Reading a binding site on YchJ, one antibody mutation at a time

An arginine on a strand gives this site much of its character: a fixed positive charge beside greasy neighbors. The target is the UPF0225 protein YchJ from Flavobacteriales, and the binder is an antibody Fv, made of a heavy and a light variable domain. Every verdict on binding below was calculated from a predicted interface, and the structures were predicted too; nothing was measured. Residues are numbered sequentially along each chain shown.

Target sequence: MAHKNIHTVITPEQLMRSRYSAFVLADVDYLQLSQHSSQRLSKKEAKELKLWTKSVTWIRLEVLQTTQGLEDLETGRVEFKAHYLENSRLQVIHENSKFCKENGHWVYLEAI

Starting antibody, heavy and light chains: VH: DVQLQESGPSLVKPSQTLSLTCSVTGDSKDVPLLSWIRKFPGNRLEYMGYVSQRDNKYYNPSLKSRISITRDTSKNQYYLDLNSVTTEDTATYYCANSFFDYWGQGTLVTVSA VL: DIVLTQSPATLSVTPGNSVSLSCRASQSVNKYLHWYQQKSHESPRLLIKFANERDSGIPSRFSGSGSGTDFTLSINSVETEDFGMYFCQQLNILPTTFGGGTKLEIK

In silico complex, binder last:
């Protein structure tokens, strides 16, 4: 239920998993809420993201490595692979993503 | 962990519809796709298709006019219907999760007059 | 559909010896190839995913290599429990397809 209440998310990995669930469900409002304010999408970009995530079939999230507190206690990194089908072809997003706290909860900051 | 189990009749007559159920237990939220696969006598495996959590469906073109894959999320069950079967549809039928790391036990269905 | 050709069809081996099983694809499947073991009256067991990654709990004597069209499953020091059928499967393009299998049997 983490994608319904971001304040229940207490680790970078939990945030990444909640964002993956939001992609699967095309919950762009949660994706905006869980993204650092400096990276918020415009209305047009959010619409395009929703269309794209609805157009693919999500298969599996594989978390490879997590670190927390590498730079300080309020940052973390999650390396993952997200597998999906697009046009009957298997695709993968392989990312090492940085997370930080903003306004008392974890948010996605950027890919490294 | 996920457990998958196929159930249904072991004998079906030609021209009838073969109907099977896949029951998912354990952490079923980790099955974003449920696939059906069959193994013919002589060890040839054929992918049949899938249904996703969002009811996206894929059917192997070799079966497209005869196959239907559906689900009931309240029961955590998935269904295979194969219409107008012939003796060439005799096979062991499996369900499997997204990346095929979990398979059901398999159920042999014989199509015979 | 992508055709996977496995060779040899049957491989007889004395326990303790090492073997290699071949899977060749009719067109590139990149690294999207899985290997399975299937014993009589059992479901397939995933051994190697994405050409070279052992699945959890698979003994280290199993290894996979290759990419594109040519793939190999290696079993170092075959044990009696390893006898059975081995299949490759490509997952690059739907429909996903399987090879015809290699039977590994005791010599």
């Amino acid at each position: 239920m983490a994608h319904k209440n971001i304040h229940t998310v207490i680790t970078p990995e939990q945030l990444m998993r909640s964002r993956y669930s939001a992609f699967v469900l095309a919950d762009v409002d949660y994706l905006q809420l869980s993204q650092h304010s400096s990276q918020r999408l415009s209305k047009k970009e959010a619409k395009e993201l929703k269309l794209w995530t609805k157009s693919v079939t999500w298969i599996r999230l594989e978390v490879l490595q997590t670190t927390q507190g590498l730079e300080d206690l309020e940052t973390g990194r999650v390396e993952f692979k997200a597998h999906y089908l697009e046009n009957s072809r298997l695709q993968v997003i392989h990312e090492n993503s940085k997370f930080c706290k903003e306004n008392g909860h974890w948010v996605y900051l950027e890919a490294i | 962990d996920v457990q998958l189990q196929e159930s249904g009749p072991s004998l079906v007559k030609p021209s009838q519809t073969l109907s099977l159920t896949c029951s998912v237990t354990g952490d079923s939220k980790d099955v974003p796709l449920l696939s059906w696969i069959r193994k013919f006598p002589g060890n040839r495996l054929e992918y049949m298709g899938y249904v996703s959590q969002r009811d996206n469906k894929y059917y192997n073109p070799s079966l497209k006019s005869r196959i239907s894959i559906t689900r009931d999320t309240s029961k955590n069950q998935y269904y295979l219907d194969l219409n107008s079967v012939t003796t060439e549809d005799t096979a062991t039928y499996y369900c499997a999760n997204s990346f095929f790391d979990y398979w059901g036990q398999g159920t042999l269905v014989t199509v015979s007059a | 559909d992508i055709v996977l050709t496995q060779s040899p069809a049957t491989l007889s081996v004395t326990p303790g010896n090492s073997v290699s099983l071949s899977c060749r694809a009719s067109q590139s499947v990149n690294k999207y190839l899985h290997w399975y073991q299937q014993k009589s009256h059992e479901s397939p067991r995933l051994l190697i995913k994405f050409a070279n990654e052992r699945d959890s709990g698979i003994p280290s004597r199993f290894s996979g290599s290759g990419s594109g069209t040519d793939f190999t499953l290696s079993i170092n020091s075959v044990e009696t429990e390893d006898f059975g059928m081995y299949f490759c499967q490509q997952l690059n393009i739907l429909p996903t397809t399987f090879g015809g299998g290699t039977k590994l049997e005791i010599k």

The arginine is target R60. Beside it lies I59, with L85 and L90 on neighboring strands, and K54, K81 and R89 add more positive charge. In the starting model, heavy P32 and L33 in CDR-H1 rested on I59, heavy F99 in CDR-H3 covered I59, R60, H83 and L90, and heavy D101 formed a salt bridge with R60. Light E53 paired with K81, while light L94 packed on L85 and S88. Each candidate below changed one or two residues of the current lead, which at first was the starting antibody.

1. The first candidate combined heavy F99L with light N92Y, in CDR-H3 and CDR-L3. Computed binding went down, and the starting antibody stayed the lead. F99 had covered I59, R60, H83 and L90, while N92 had bonded to L90 backbone to backbone. The model placed neither new side chain reliably. Leucine lacks the flat ring of phenylalanine, which may have cost contact, but the pair cannot show which mutation did the harm.

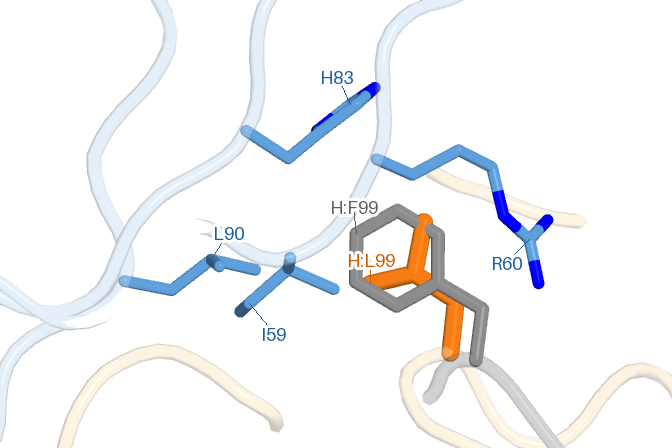
Heavy F99L, with the old side chain in gray, the new one in orange and target residues I59, R60, H83 and L90 in blue. Throughout, dashed lines are the polar contacts of just the one model drawn; only those that persist from model to model count as bonds in the text.

2. Next came heavy L33R in CDR-H1 together with heavy S98I in CDR-H3. This candidate is expected to be a much weaker binder, so the lead did not change. L33 had packed on target I59, and S98 had only grazed the same residue. Neither replacement settled into a dependable position. A likely reason is that arginine put a charge where a greasy side chain had met isoleucine, though S98I may have contributed.

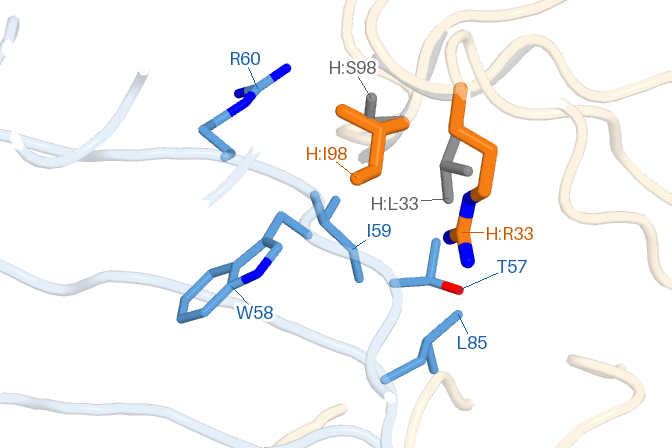
Heavy L33R and S98I, laid onto the earlier design's pose, near target I59, R60 and L85.

3. Light L91N, in CDR-L3, was tried alone. Computed binding went down sharply, and the lead was kept. L91 had made only slight contact with target L90, and N91 had no reliable placement. Asparagine is polar where leucine is greasy, which may matter here, but so small a contact does not explain so large a loss.

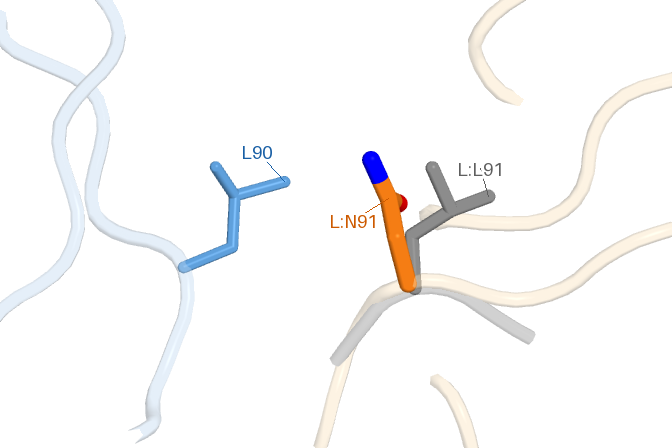
Light L91N beside target L90.

4. Two CDR-H2 mutations, heavy R54Q and N56K, were made together. Computed binding went up, and this candidate became the current lead. R54 had packed on target K54, placing two positive side chains together; Q54 packed on V24 instead. N56 had brushed V56 and T57, whereas the K56 side chain packed on both and hydrogen-bonded to the backbone of K54 and V56. Relief of like charge and the new K56 contacts could both have helped, but the two were not tested apart.

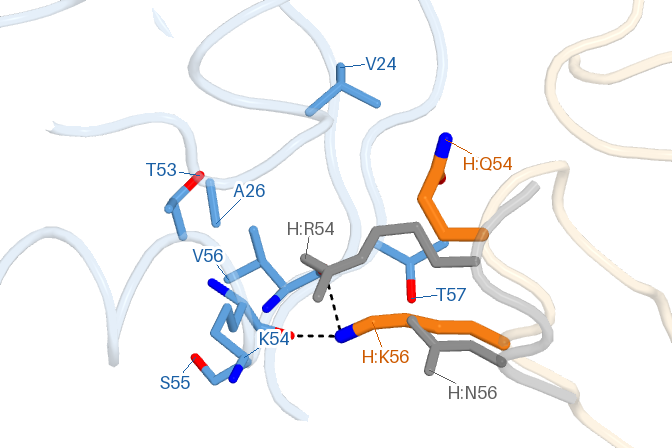
Heavy R54Q and N56K near target V24, K54, V56 and T57.

5. Heavy L33E was then paired with heavy S98T, again joining CDR-H1 and CDR-H3. The result is expected to be a far weaker binder than the current lead, which stayed in place. L33 had packed on I59, while S98 had lightly touched I59 and R60. Neither new side chain was placed with confidence. Glutamate, like the arginine tried earlier at position 33, is charged and poorly matched to isoleucine, though S98T clouds the comparison.

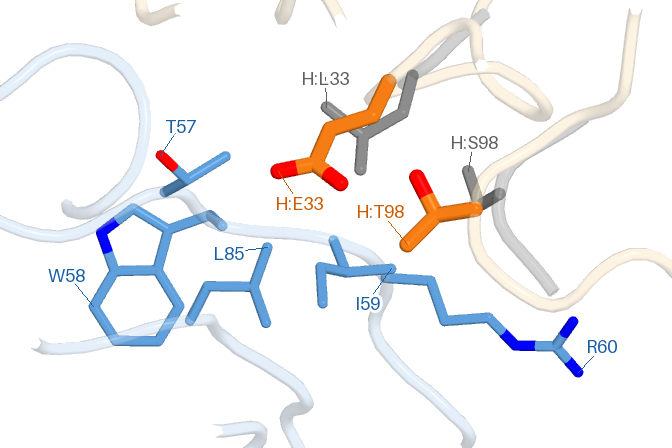
Heavy L33E and S98T near target I59, R60 and L85.

6. This candidate carried heavy L33T in CDR-H1 and heavy D101N in CDR-H3. Computed binding fell by a large margin, leaving the lead unchanged. Before the change, L33 packed on I59 and D101 held its salt bridge with R60; afterward, neither position had a trustworthy contact. Threonine is smaller and more polar than leucine, and asparagine has no charge to offer arginine. Either loss could have counted, and the pair does not separate them.

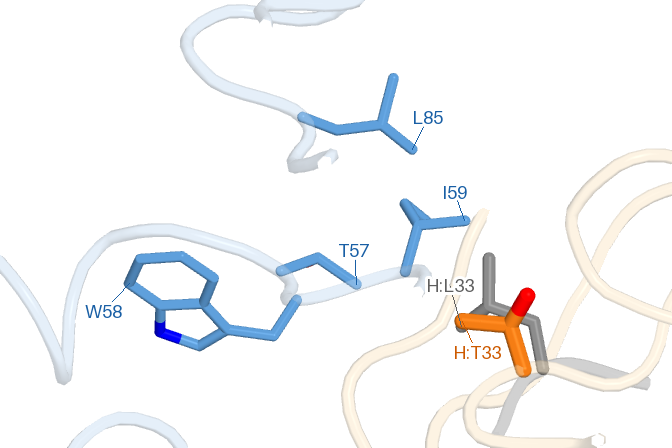
Heavy L33T near target T57, I59 and L85.

7. Heavy P32E was a single mutation in CDR-H1. It is expected to make a stronger binder, and it was carried forward as the current lead. P32 had packed on target I59. E32 kept that contact and also packed on R60. The gain plausibly reflects a negative side chain lying beside a positive one, an opportunity proline could not offer.

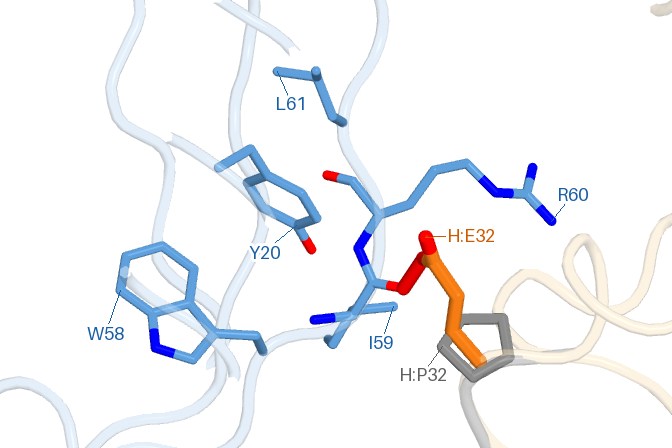
Heavy P32E near target I59 and R60.

8. The same CDR-H1 position was changed again, by heavy E32Y. Computed binding went down, so E32 was retained. Y32 still packed on I59 and R60 and added target Y20, yet the K56 side chain lost its hydrogen bond to the backbone of V56. More neighbors did not mean a better prediction. One likely reason is that tyrosine, though large, lacks the negative charge that suits R60.

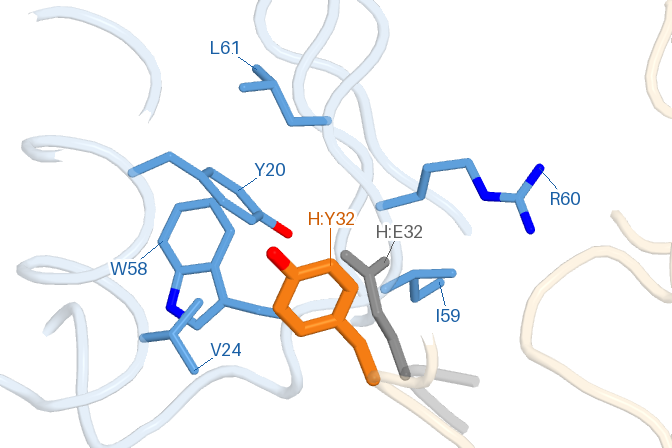
Heavy E32Y near target Y20, I59 and R60.

9. Heavy D101E in CDR-H3 was joined by light N92D in CDR-L3. Computed binding went up, and the pair entered the current lead. E101 kept the salt bridge with target R60 that D101 had made. D92 kept the backbone-to-backbone hydrogen bond with L90 and added a salt bridge with R89. That new charge pairing is a reasonable explanation for the gain, but a share from D101E cannot be excluded.

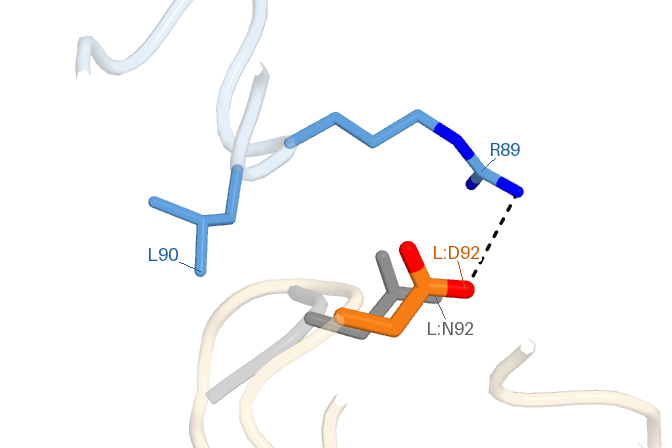
Light N92D near target R89 and L90.

10. Heavy F99L returned, this time alone on the current lead. The candidate is expected to be a weaker binder, and F99 stayed. L99 still packed on I59, R60 and H83 but no longer on L90. Nearby, the E32 side chain gained a hydrogen bond to the backbone of R60 while losing its packing on that residue. With no partner mutation to share the blame, the drop fits the loss of an aromatic ring's broad surface.

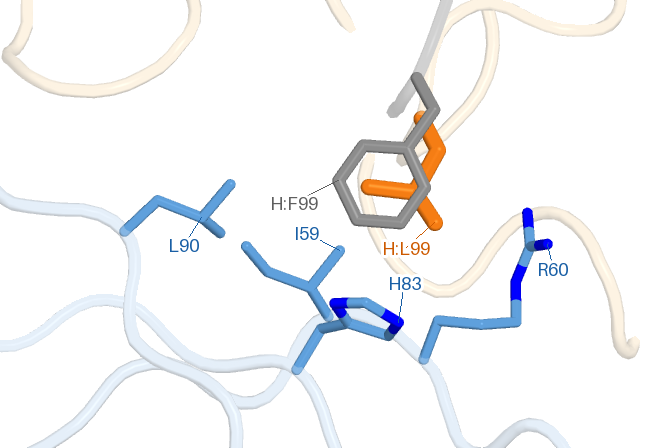
Heavy F99L in the later lead, near target I59, R60, H83 and L90.

11. Light T96S, in CDR-L3, was tested by itself. Computed binding was essentially unchanged, and the lead was kept. Neither T96 nor S96 had a steady contact with the target. Trading one small polar side chain for another, away from the contact surface, would be expected to matter little.

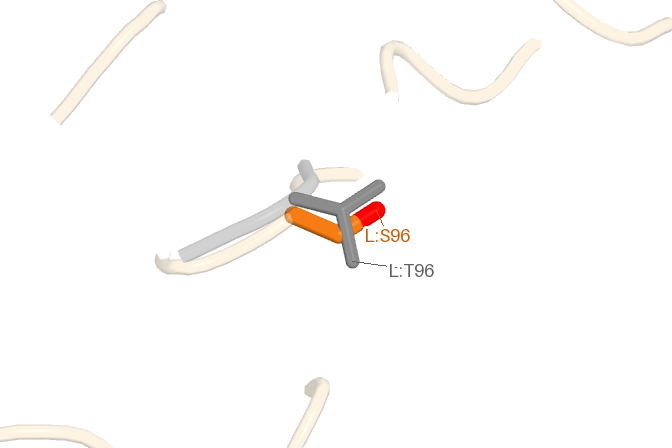
Light T96S, with no target residue close enough to be drawn.

12. Heavy D30L, in CDR-H1, was combined with light T96S. Again the prediction barely moved, and the lead stood. D30 had lightly touched target R60; L30 had no lasting contact, and S96 still had none. The negative charge at position 30 apparently did little for R60, perhaps because its contact was so slight.

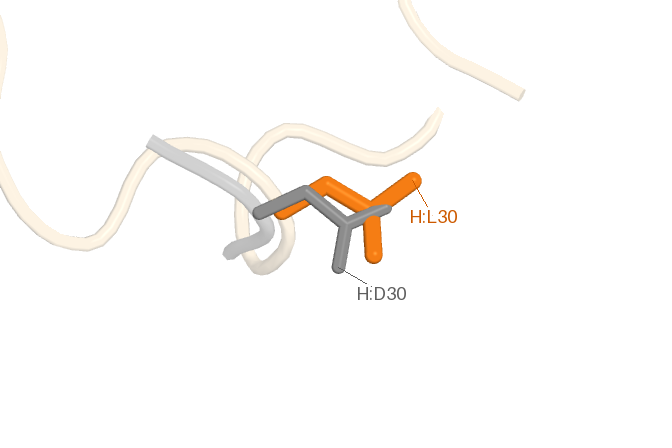
Heavy D30L, with no target residue close enough to be drawn.

13. Light N30Y put a tyrosine into CDR-L1. Computed binding held level, giving no reason to replace the lead. N30 had no steady target contact, and Y30 only skimmed R89. A large aromatic side chain apparently adds little when it finds so little surface to cover.

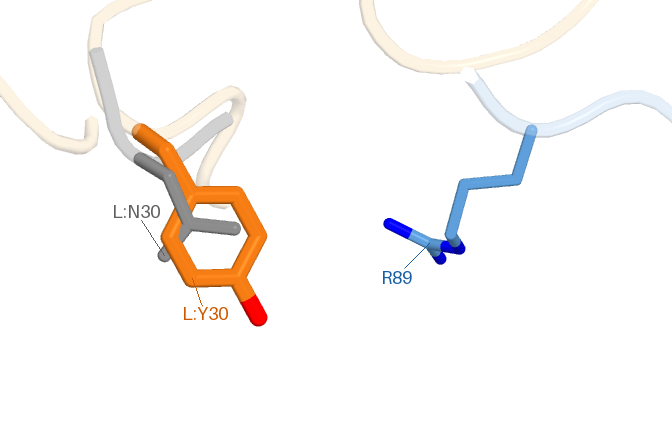
Light N30Y near target R89.

14. Heavy S28L in CDR-H1 was paired with light Y32F in CDR-L1. The candidate came out about even with the current lead, which was retained. Position 28 had no steady contact before or after. Y32 and F32 both packed on target L90, so the ring, present in both, probably matters more there than tyrosine's hydroxyl. The backbone of heavy D30 also gained a hydrogen bond to R60, without a visible benefit to the prediction.

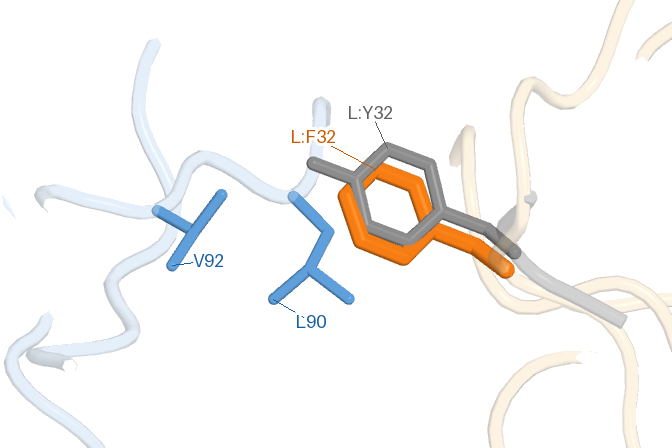
Light Y32F near target L90 and V92.

15. Heavy F99V changed the CDR-H3 aromatic once more, alone. Computed binding went down by a wide margin, and F99 was kept. V99 packed only on R60, having given up I59, H83 and L90. The S98 side chain packed on I59 and hydrogen-bonded to its backbone, but E32 lost its salt bridge with R60. Valine is smaller still than leucine, which probably left too much of the greasy surface uncovered.

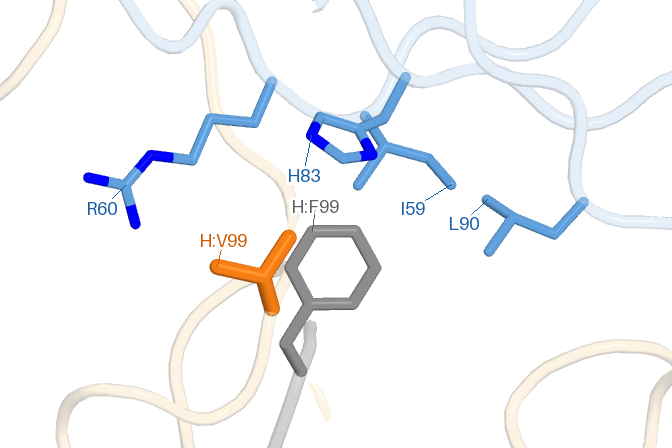
Heavy F99V near target I59, R60, H83 and L90.

16. Heavy E32L in CDR-H1 came with light D92Y in CDR-L3. This candidate is expected to be a weaker binder, so the lead was not replaced. E32 had packed on I59 and R60 and formed a salt bridge with R60; L32 packed on Y20 and I59. Y92 kept the backbone-to-backbone hydrogen bond with L90 but lost D92's salt bridge with R89. Losing two negative charges opposite two arginines likely explains the drop, though not how much each cost.

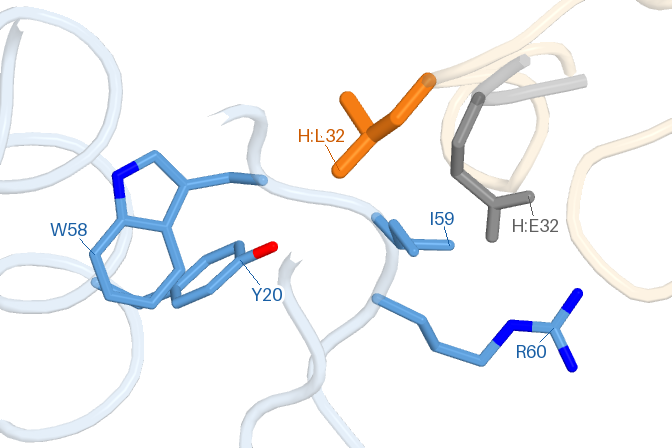
Heavy E32L near target Y20, I59 and R60.

The best design overall was therefore the lead set by heavy D101E and light N92D. It also carries heavy P32E, R54Q and N56K, and its computed binding is far above that of the starting antibody.

Final antibody, heavy and light chains: VH: DVQLQESGPSLVKPSQTLSLTCSVTGDSKDVELLSWIRKFPGNRLEYMGYVSQQDKKYYNPSLKSRISITRDTSKNQYYLDLNSVTTEDTATYYCANSFFEYWGQGTLVTVSA VL: DIVLTQSPATLSVTPGNSVSLSCRASQSVNKYLHWYQQKSHESPRLLIKFANERDSGIPSRFSGSGSGTDFTLSINSVETEDFGMYFCQQLDILPTTFGGGTKLEIK

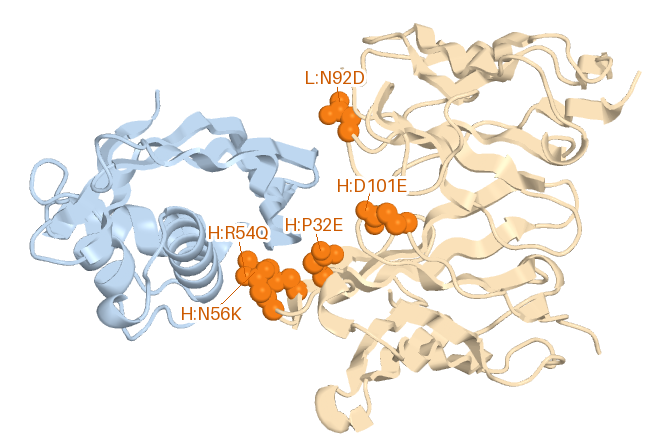
The whole final complex, with the target in pale blue, the binder in pale orange and the side chains that differ from the start as orange spheres.

What does this target want from a binder? The predictions favor a greasy center ringed by negative charge. At the center, heavy 99 needs a large aromatic side chain: leucine alone was worse and valine much worse. Heavy 33 appears to need leucine against I59, since arginine, glutamate and threonine all came with large losses, though always beside a second mutation. Light 91 also favors leucine over asparagine, for reasons the contacts leave open.

Around that center, acidic side chains suit the target's arginines. Glutamate at heavy 32 was predicted to be better than proline or tyrosine, and leucine also fell short, though alongside D92Y. An acid at heavy 101 can pair with R60, but neither asparagine nor the change from aspartate to glutamate was tested alone. Aspartate at light 92 can pair with R89, again with its own share of the gain unproven. Near K54, the predictions favor glutamine at heavy 54 with lysine at heavy 56, as a pair.

Light 96 and light 30 tolerated change but offered no gain, and heavy 30 seemed similarly indifferent. At light 32, an aromatic ring on L90 looks sufficient. The things to avoid are shrinking the heavy 99 side chain, placing polar or charged groups at heavy 33, and giving up negative charge beside R60 and R89.